# Designing a minibinder for phosphoheptose isomerase

The target is phosphoheptose isomerase, possibly a single domain of it.

Target sequence: MKIYVDIDNTICKTEGMDYSKSSPIFANIEKINKLYDSGNEIIYWTARGSITKIDHFELTEKQLKKWNCKYHKLSVGQKPYYDLLICDKTKRIEEI

The starting binder has 83 residues: SNMRIEGIQQGKQVRITVEADKDEPLTPEVRREIERVIRGVLQAAMAEYSKDEIELFVEFEGEGNNEDINSYVFDVILRTINQ

In silico complex, binder last:
Amino acid sequence: MKIYVDIDNTICKTEGMDYSKSSPIFANIEKINKLYDSGNEIIYWTARGSITKIDHFELTEKQLKKWNCKYHKLSVGQKPYYDLLICDKTKRIEEI
Amino acid sequence: SNMRIEGIQQGKQVRITVEADKDEPLTPEVRREIERVIRGVLQAAMAEYSKDEIELFVEFEGEGNNEDINSYVFDVILRTINQ
């Protein structure tokens, strides 16, 4: 299965936009690594730098390697999950 | 504060969205709701598509990082995929 996992506040704690000071959440990293070991495709994705236009790819890649995250692909700067997210927000508005 | 979990299938795409306060406890009731939603949406998708065709998106929203709930969500996903 192809599994898209967010980075900030999922596998690490980040305060504001100070990504150099992100601290890992190893319990979550270990669970996602088990998903990897089960034969799933793991794609980490993040909106880091989407507002500031700063490229955080190298920093983020080094962090994932430092934290021993197992993954196939890394997407930094935007999340590719646009169409489903729009549909979900419409449904939530109706439910409120 | 309460935990909210939603599973939506749109073709081959499955999205699991979890919203919980940082201090929301992982009670038996919360665990059962996580299991019901995740098993329900993934089993429905796997009945229509092969596992290799499915794209799963996991998103955590709300006021904070609830490590216990987030970790349990990934545990249920792993168990369900491997069934």

The site includes the target's first strand, nearby loops and the helix carrying K31 and L35. The binder faces it mainly with its third strand and second helix. Every structure and every effect on binding here comes from computation, not experiment. Each mutant changes the binder and is compared with the parent sequence, the best design so far.

## 1. R4->E

Binder R4, on the first strand, grazes target E95. Does R4->E improve predicted binding, or is it a liability?

Neither; it's about neutral. E4 has no lasting target contact, suggesting that the arginine's touch matters little.

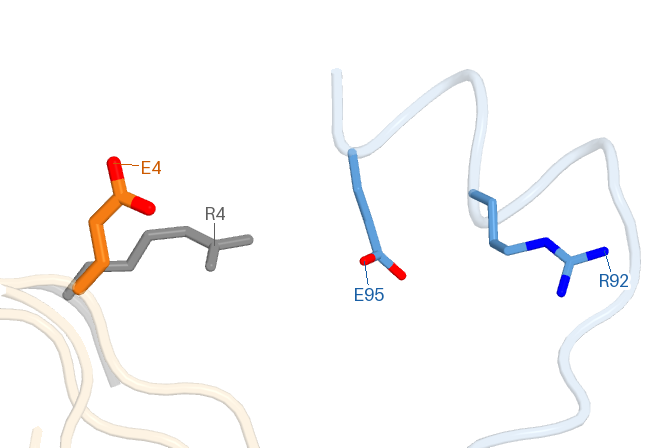
R4->E near target R92 and E95, with the old side chain gray, the new one orange and target residues blue. Only one of the repeated predictions is pictured each time, with dashes for its possible hydrogen bonds; the discussion ignores those that don't recur across predictions.

## 2. R4->M

True or false: R4->M, replacing that same arginine beside target E95, would favor binding.

False; predicted binding is far worse, with no reliable placement on the target. The contacts don't explain why methionine differs so much from glutamate.

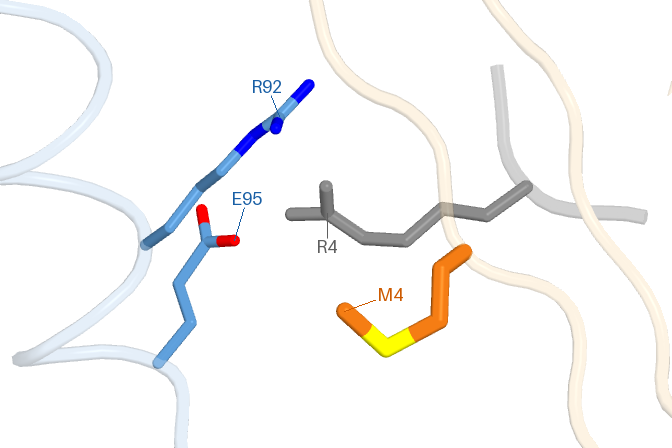
R4->M overlaid on the parent's pose, near target R92 and E95.

## 3. T17->S/L78->F

Binder T17 has no regular target contact, while L78 rests against target K34 and L35. What does T17->S/L78->F do to predicted affinity?

Reduces it sharply, leaving the pose uncertain. Phenylalanine may crowd the target helix, but serine could also weaken the binder's second strand.

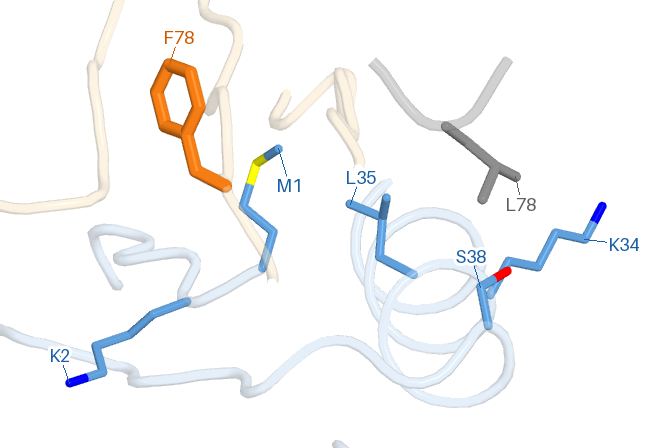
L78->F overlaid on the parent's pose, near target K34, L35 and S38.

## 4. E61->D

Binder E61, on the third strand, brushes target R92. Is E61->D an improvement or a liability?

Neither, in the prediction. The shorter acid makes no steady contact, and probably has little to lose.

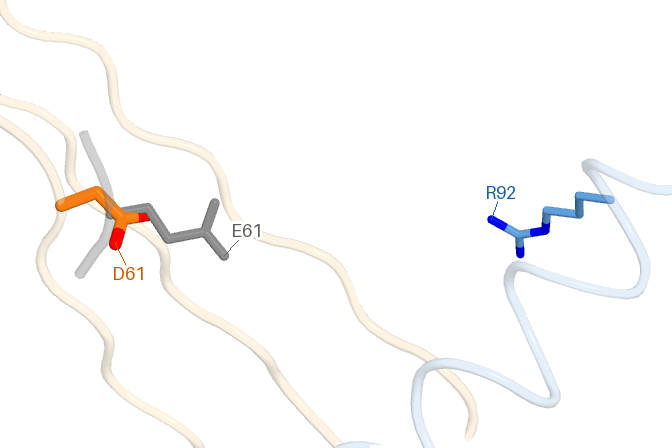
E61->D beside target R92.

## 5. N65->P

Binder N65, in a loop, hydrogen-bonds to the backbone of target N9. True or false: N65->P would favor binding.

True, the model says, and this becomes the parent sequence. P65 nestles against target N9, K13 and I25, and its ring may stiffen the loop. Binder N70 now bonds to the N9 backbone, while binder R15 leaves target L84.

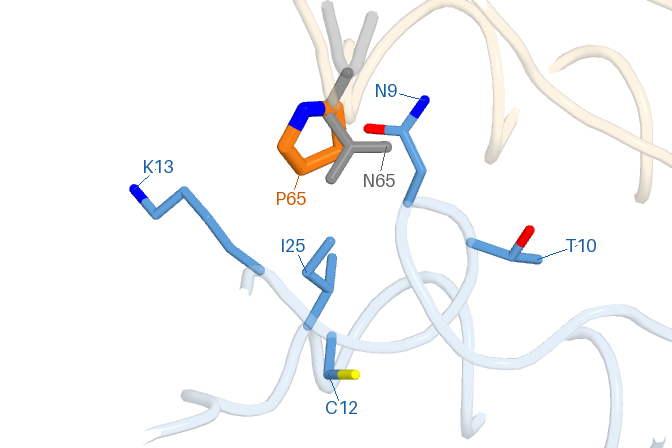
N65->P among target N9, K13 and I25.

## 6. I54->W/E59->M

Binder I54 lies against target M1 and pairs backbones with K2; binder E59 forms a salt bridge with target K79. How does I54->W/E59->M affect affinity?

Predicted affinity falls steeply, and no convincing complex emerges. Tryptophan's bulk may disturb the strand pairing, though this mutant alone cannot separate the changes.

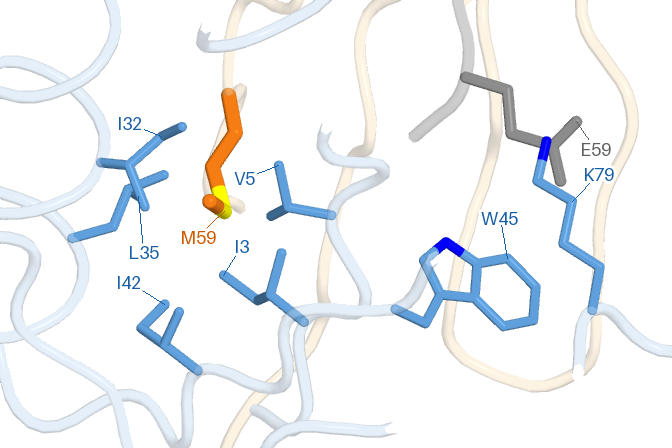
E59->M overlaid on the parent's pose, near target W45 and K79.

## 7. I54->L

Does I54->L, at that same contact with target M1 and K2, help or hurt?

Neither; predicted binding hardly moves. Leucine keeps both contacts, probably thanks to its similar size, although binder L42 loses touch with M1.

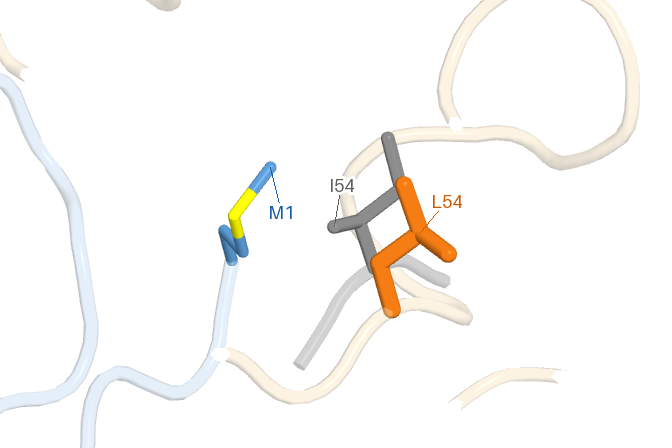
I54->L beside target M1.

## 8. L56->W

Binder L56 touches target M1 and I3 and makes backbone hydrogen bonds with K2 and Y4. True or false: L56->W would favor binding.

False; it is predicted to disfavor binding heavily, with no dependable pose. The paired strands probably leave too little room for tryptophan.

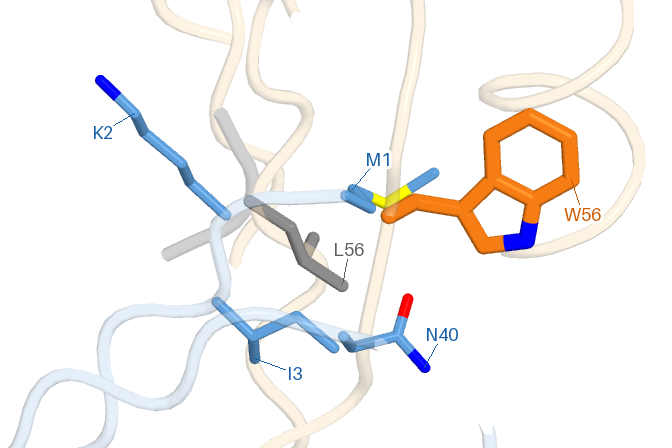
L56->W overlaid on the parent's pose, near target M1, K2 and I3.

## 9. E61->Y

In the current parent sequence, binder E61 just reaches target N9. What does E61->Y do to computed affinity?

Reduces it greatly, and the binder's placement becomes uncertain. Since aspartate is tolerated, ring bulk or lost charge may be responsible.

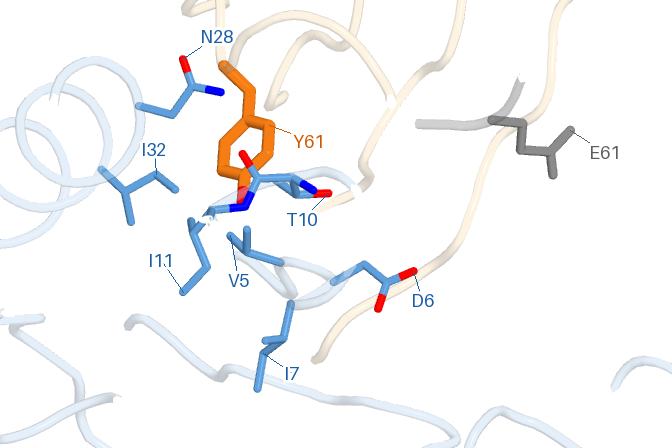
E61->Y overlaid on the parent's pose, near target D6, I7 and T10.

## 10. N70->Q/L78->V

On the second helix, binder N70 bonds to target N9's backbone, and L78 meets target K34 and L35. Is N70->Q/L78->V a benefit or a liability?

Neither, as modelled. Both positions keep their contacts, and Q70 adds a hydrogen bond to target N28. Binder K51 and S71 gain bonds to target M1 and K31, respectively, but P65 loses its packing, perhaps cancelling the gains.

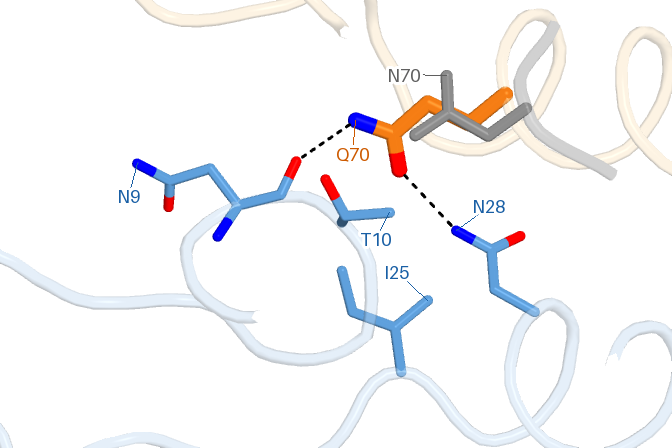
N70->Q near target N9 and N28.

## 11. E55->T/E59->M

Binder E55 lies across target K2 and Y4, hydrogen-bonding to Y4, and binder E59 pairs with target K79. True or false: E55->T/E59->M would favor binding.

True, by prediction, and both changes join the parent sequence. T55 keeps the packing without the hydrogen bond, while M59 has no steady contact. Threonine's preference for strands may help, but neither change can claim sole credit. Tolerance of M59 here points toward W54 as the trouble in mutant 6.

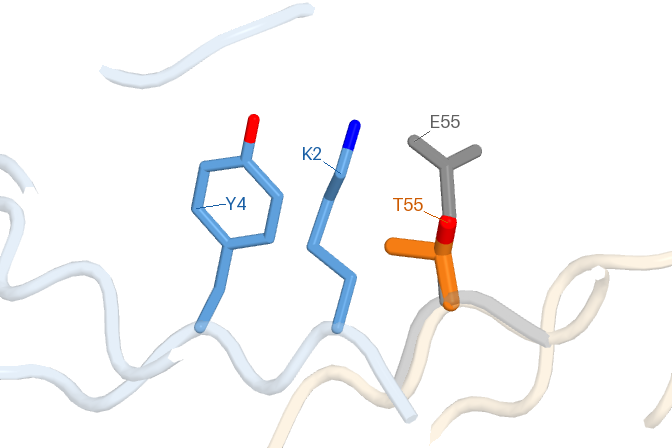
E55->T beside target K2 and Y4.

## 12. P65->N

Binder P65 sits against target N9, K13 and I25. What does the reversion P65->N do to predicted affinity?

Reduces it. Asparagine touches the same residues, although binder F74 loses contact with target K31. Proline's advantage may therefore lie in shaping the loop.

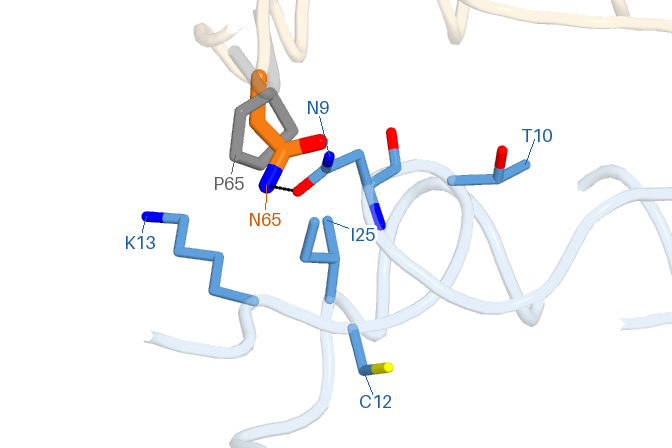
P65->N among target N9, K13 and I25.

## 13. I77->R

Binder I77, on the second helix, contacts target L35. Does I77->R improve binding, or is it a liability?

It's a severe predicted liability, yielding no trustworthy pose. A long, charged side chain probably fits poorly at this hydrophobic contact.

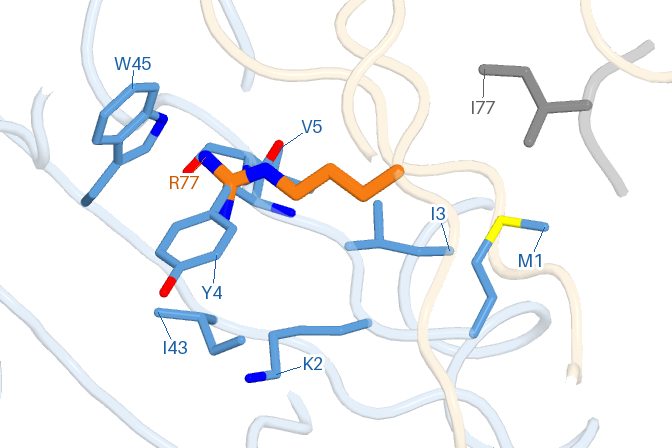
I77->R overlaid on the parent's pose, near target I3, Y4 and V5.

## 14. T55->F/P65->T

Binder T55 touches target K2 and Y4, and P65 touches target N9, K13 and I25. True or false: T55->F/P65->T would favor binding.

False; modelled binding weakens. F55 keeps both contacts. T65 packs and hydrogen-bonds with N9 alone, while binder E67 gains packing against K13. Losing proline is a plausible cause, given mutant 12, but F55 may contribute.

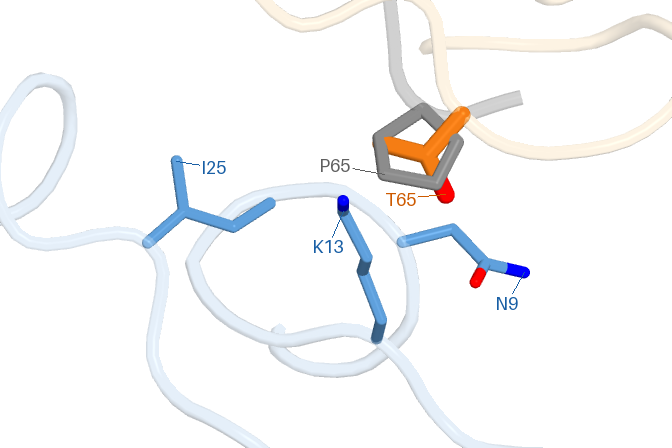
P65->T near target N9, K13 and I25.

## 15. N70->E

Binder N70 hydrogen-bonds to the backbone of target N9. What is N70->E expected to do to affinity?

Raise it, so E70 enters the parent sequence. It bonds to target N28 instead, and binder F74 gains contact with N28 too. Glutamine also reaches N28 in mutant 10, so charge or preserved P65 packing may make the difference.

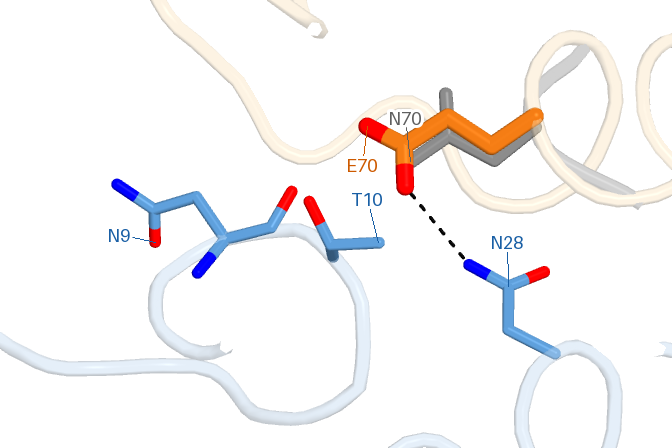
N70->E near target N9, T10 and N28.

## 16. N82->L

Binder N82, ending the second helix, hydrogen-bonds to target S38. Does N82->L help or hurt predicted binding?

Neither. Leucine only skims S38, suggesting that this peripheral bond is dispensable.

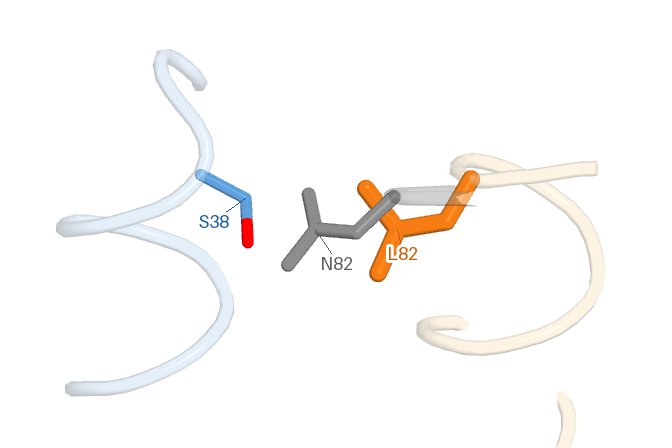
N82->L beside target S38.

## 17. F57->Y/E70->P

Binder F57 rests on target Y4 and W45, and E70 bonds to target N28. True or false: F57->Y/E70->P would favor binding.

False; predicted binding is much weaker. Y57 loses W45, P70 scarcely reaches N28, and binder P65 loses its packing. Proline may distort the helix, or tyrosine's hydroxyl may fit badly; their effects aren't separated.

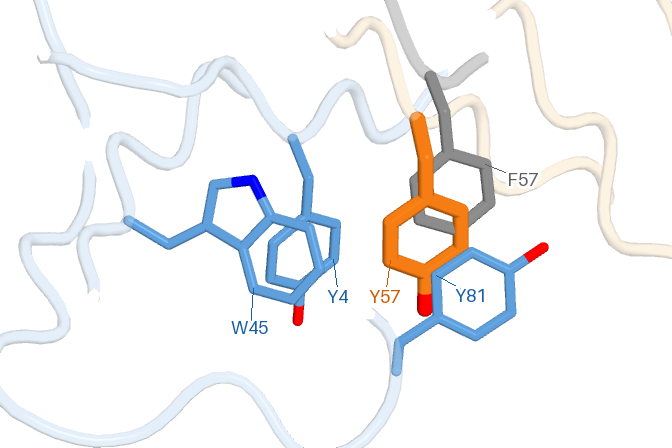
F57->Y near target Y4, W45 and Y81.

## 18. L56->Y/E70->Y

Binder L56 packs against target M1 and I3 within the strand pairing, while E70 bonds to target N28. What does L56->Y/E70->Y do to predicted affinity?

Reduces it drastically, with no settled pose. Crowding at 56 would echo mutant 8, though Y70 may share the blame.

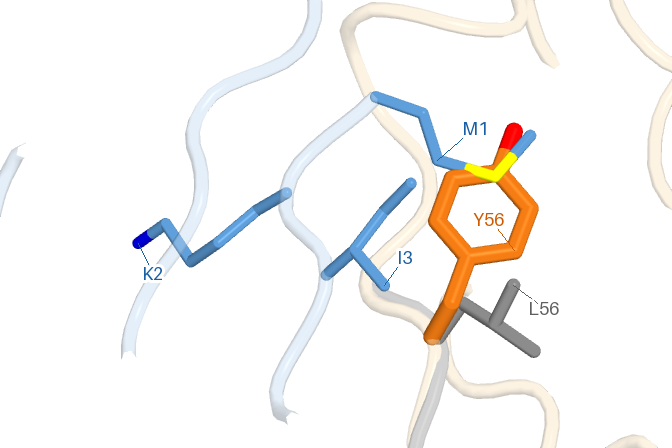
L56->Y overlaid on the parent's pose, near target M1, K2 and I3.

## What does this target want from a binder?

The best design, from mutant 15, carries E55->T/E59->M/N65->P/N70->E. It has a confidently modelled interface and is predicted to bind far better than the start.

Final sequence: SNMRIEGIQQGKQVRITVEADKDEPLTPEVRREIERVIRGVLQAAMAEYSKDEITLFVMFEGEGPNEDIESYVFDVILRTINQ

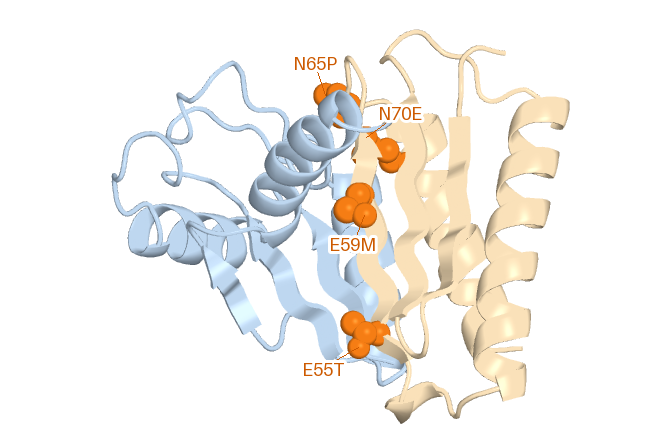
The final complex, with the target pale blue, the binder pale orange and changed side chains as orange spheres.

The predictions favor a binder strand whose positions 54, 56 and 58 pair backbones with target K2 and Y4. Isoleucine or leucine suits 54, and leucine suits 56. Alongside them, T55 covers target K2 and Y4, F57 meets Y4 and W45, and M59 touches Y81 in the final model.

They also favor loop proline at binder 65, against target N9, K13 and I25, and glutamate at 70, reaching target N28. The binder's helix presents hydrophobic F74, I77 and L78 to the target's helix around I32 and L35. Binder E67 and D75, never varied, form salt bridges with target K13 and K31.

Avoid methionine at binder 4, tyrosine at 61, arginine at 77, large aromatics at 56 and replacing P65. On evidence from paired changes only, be wary of W54, Y57, F78, and proline or tyrosine at 70.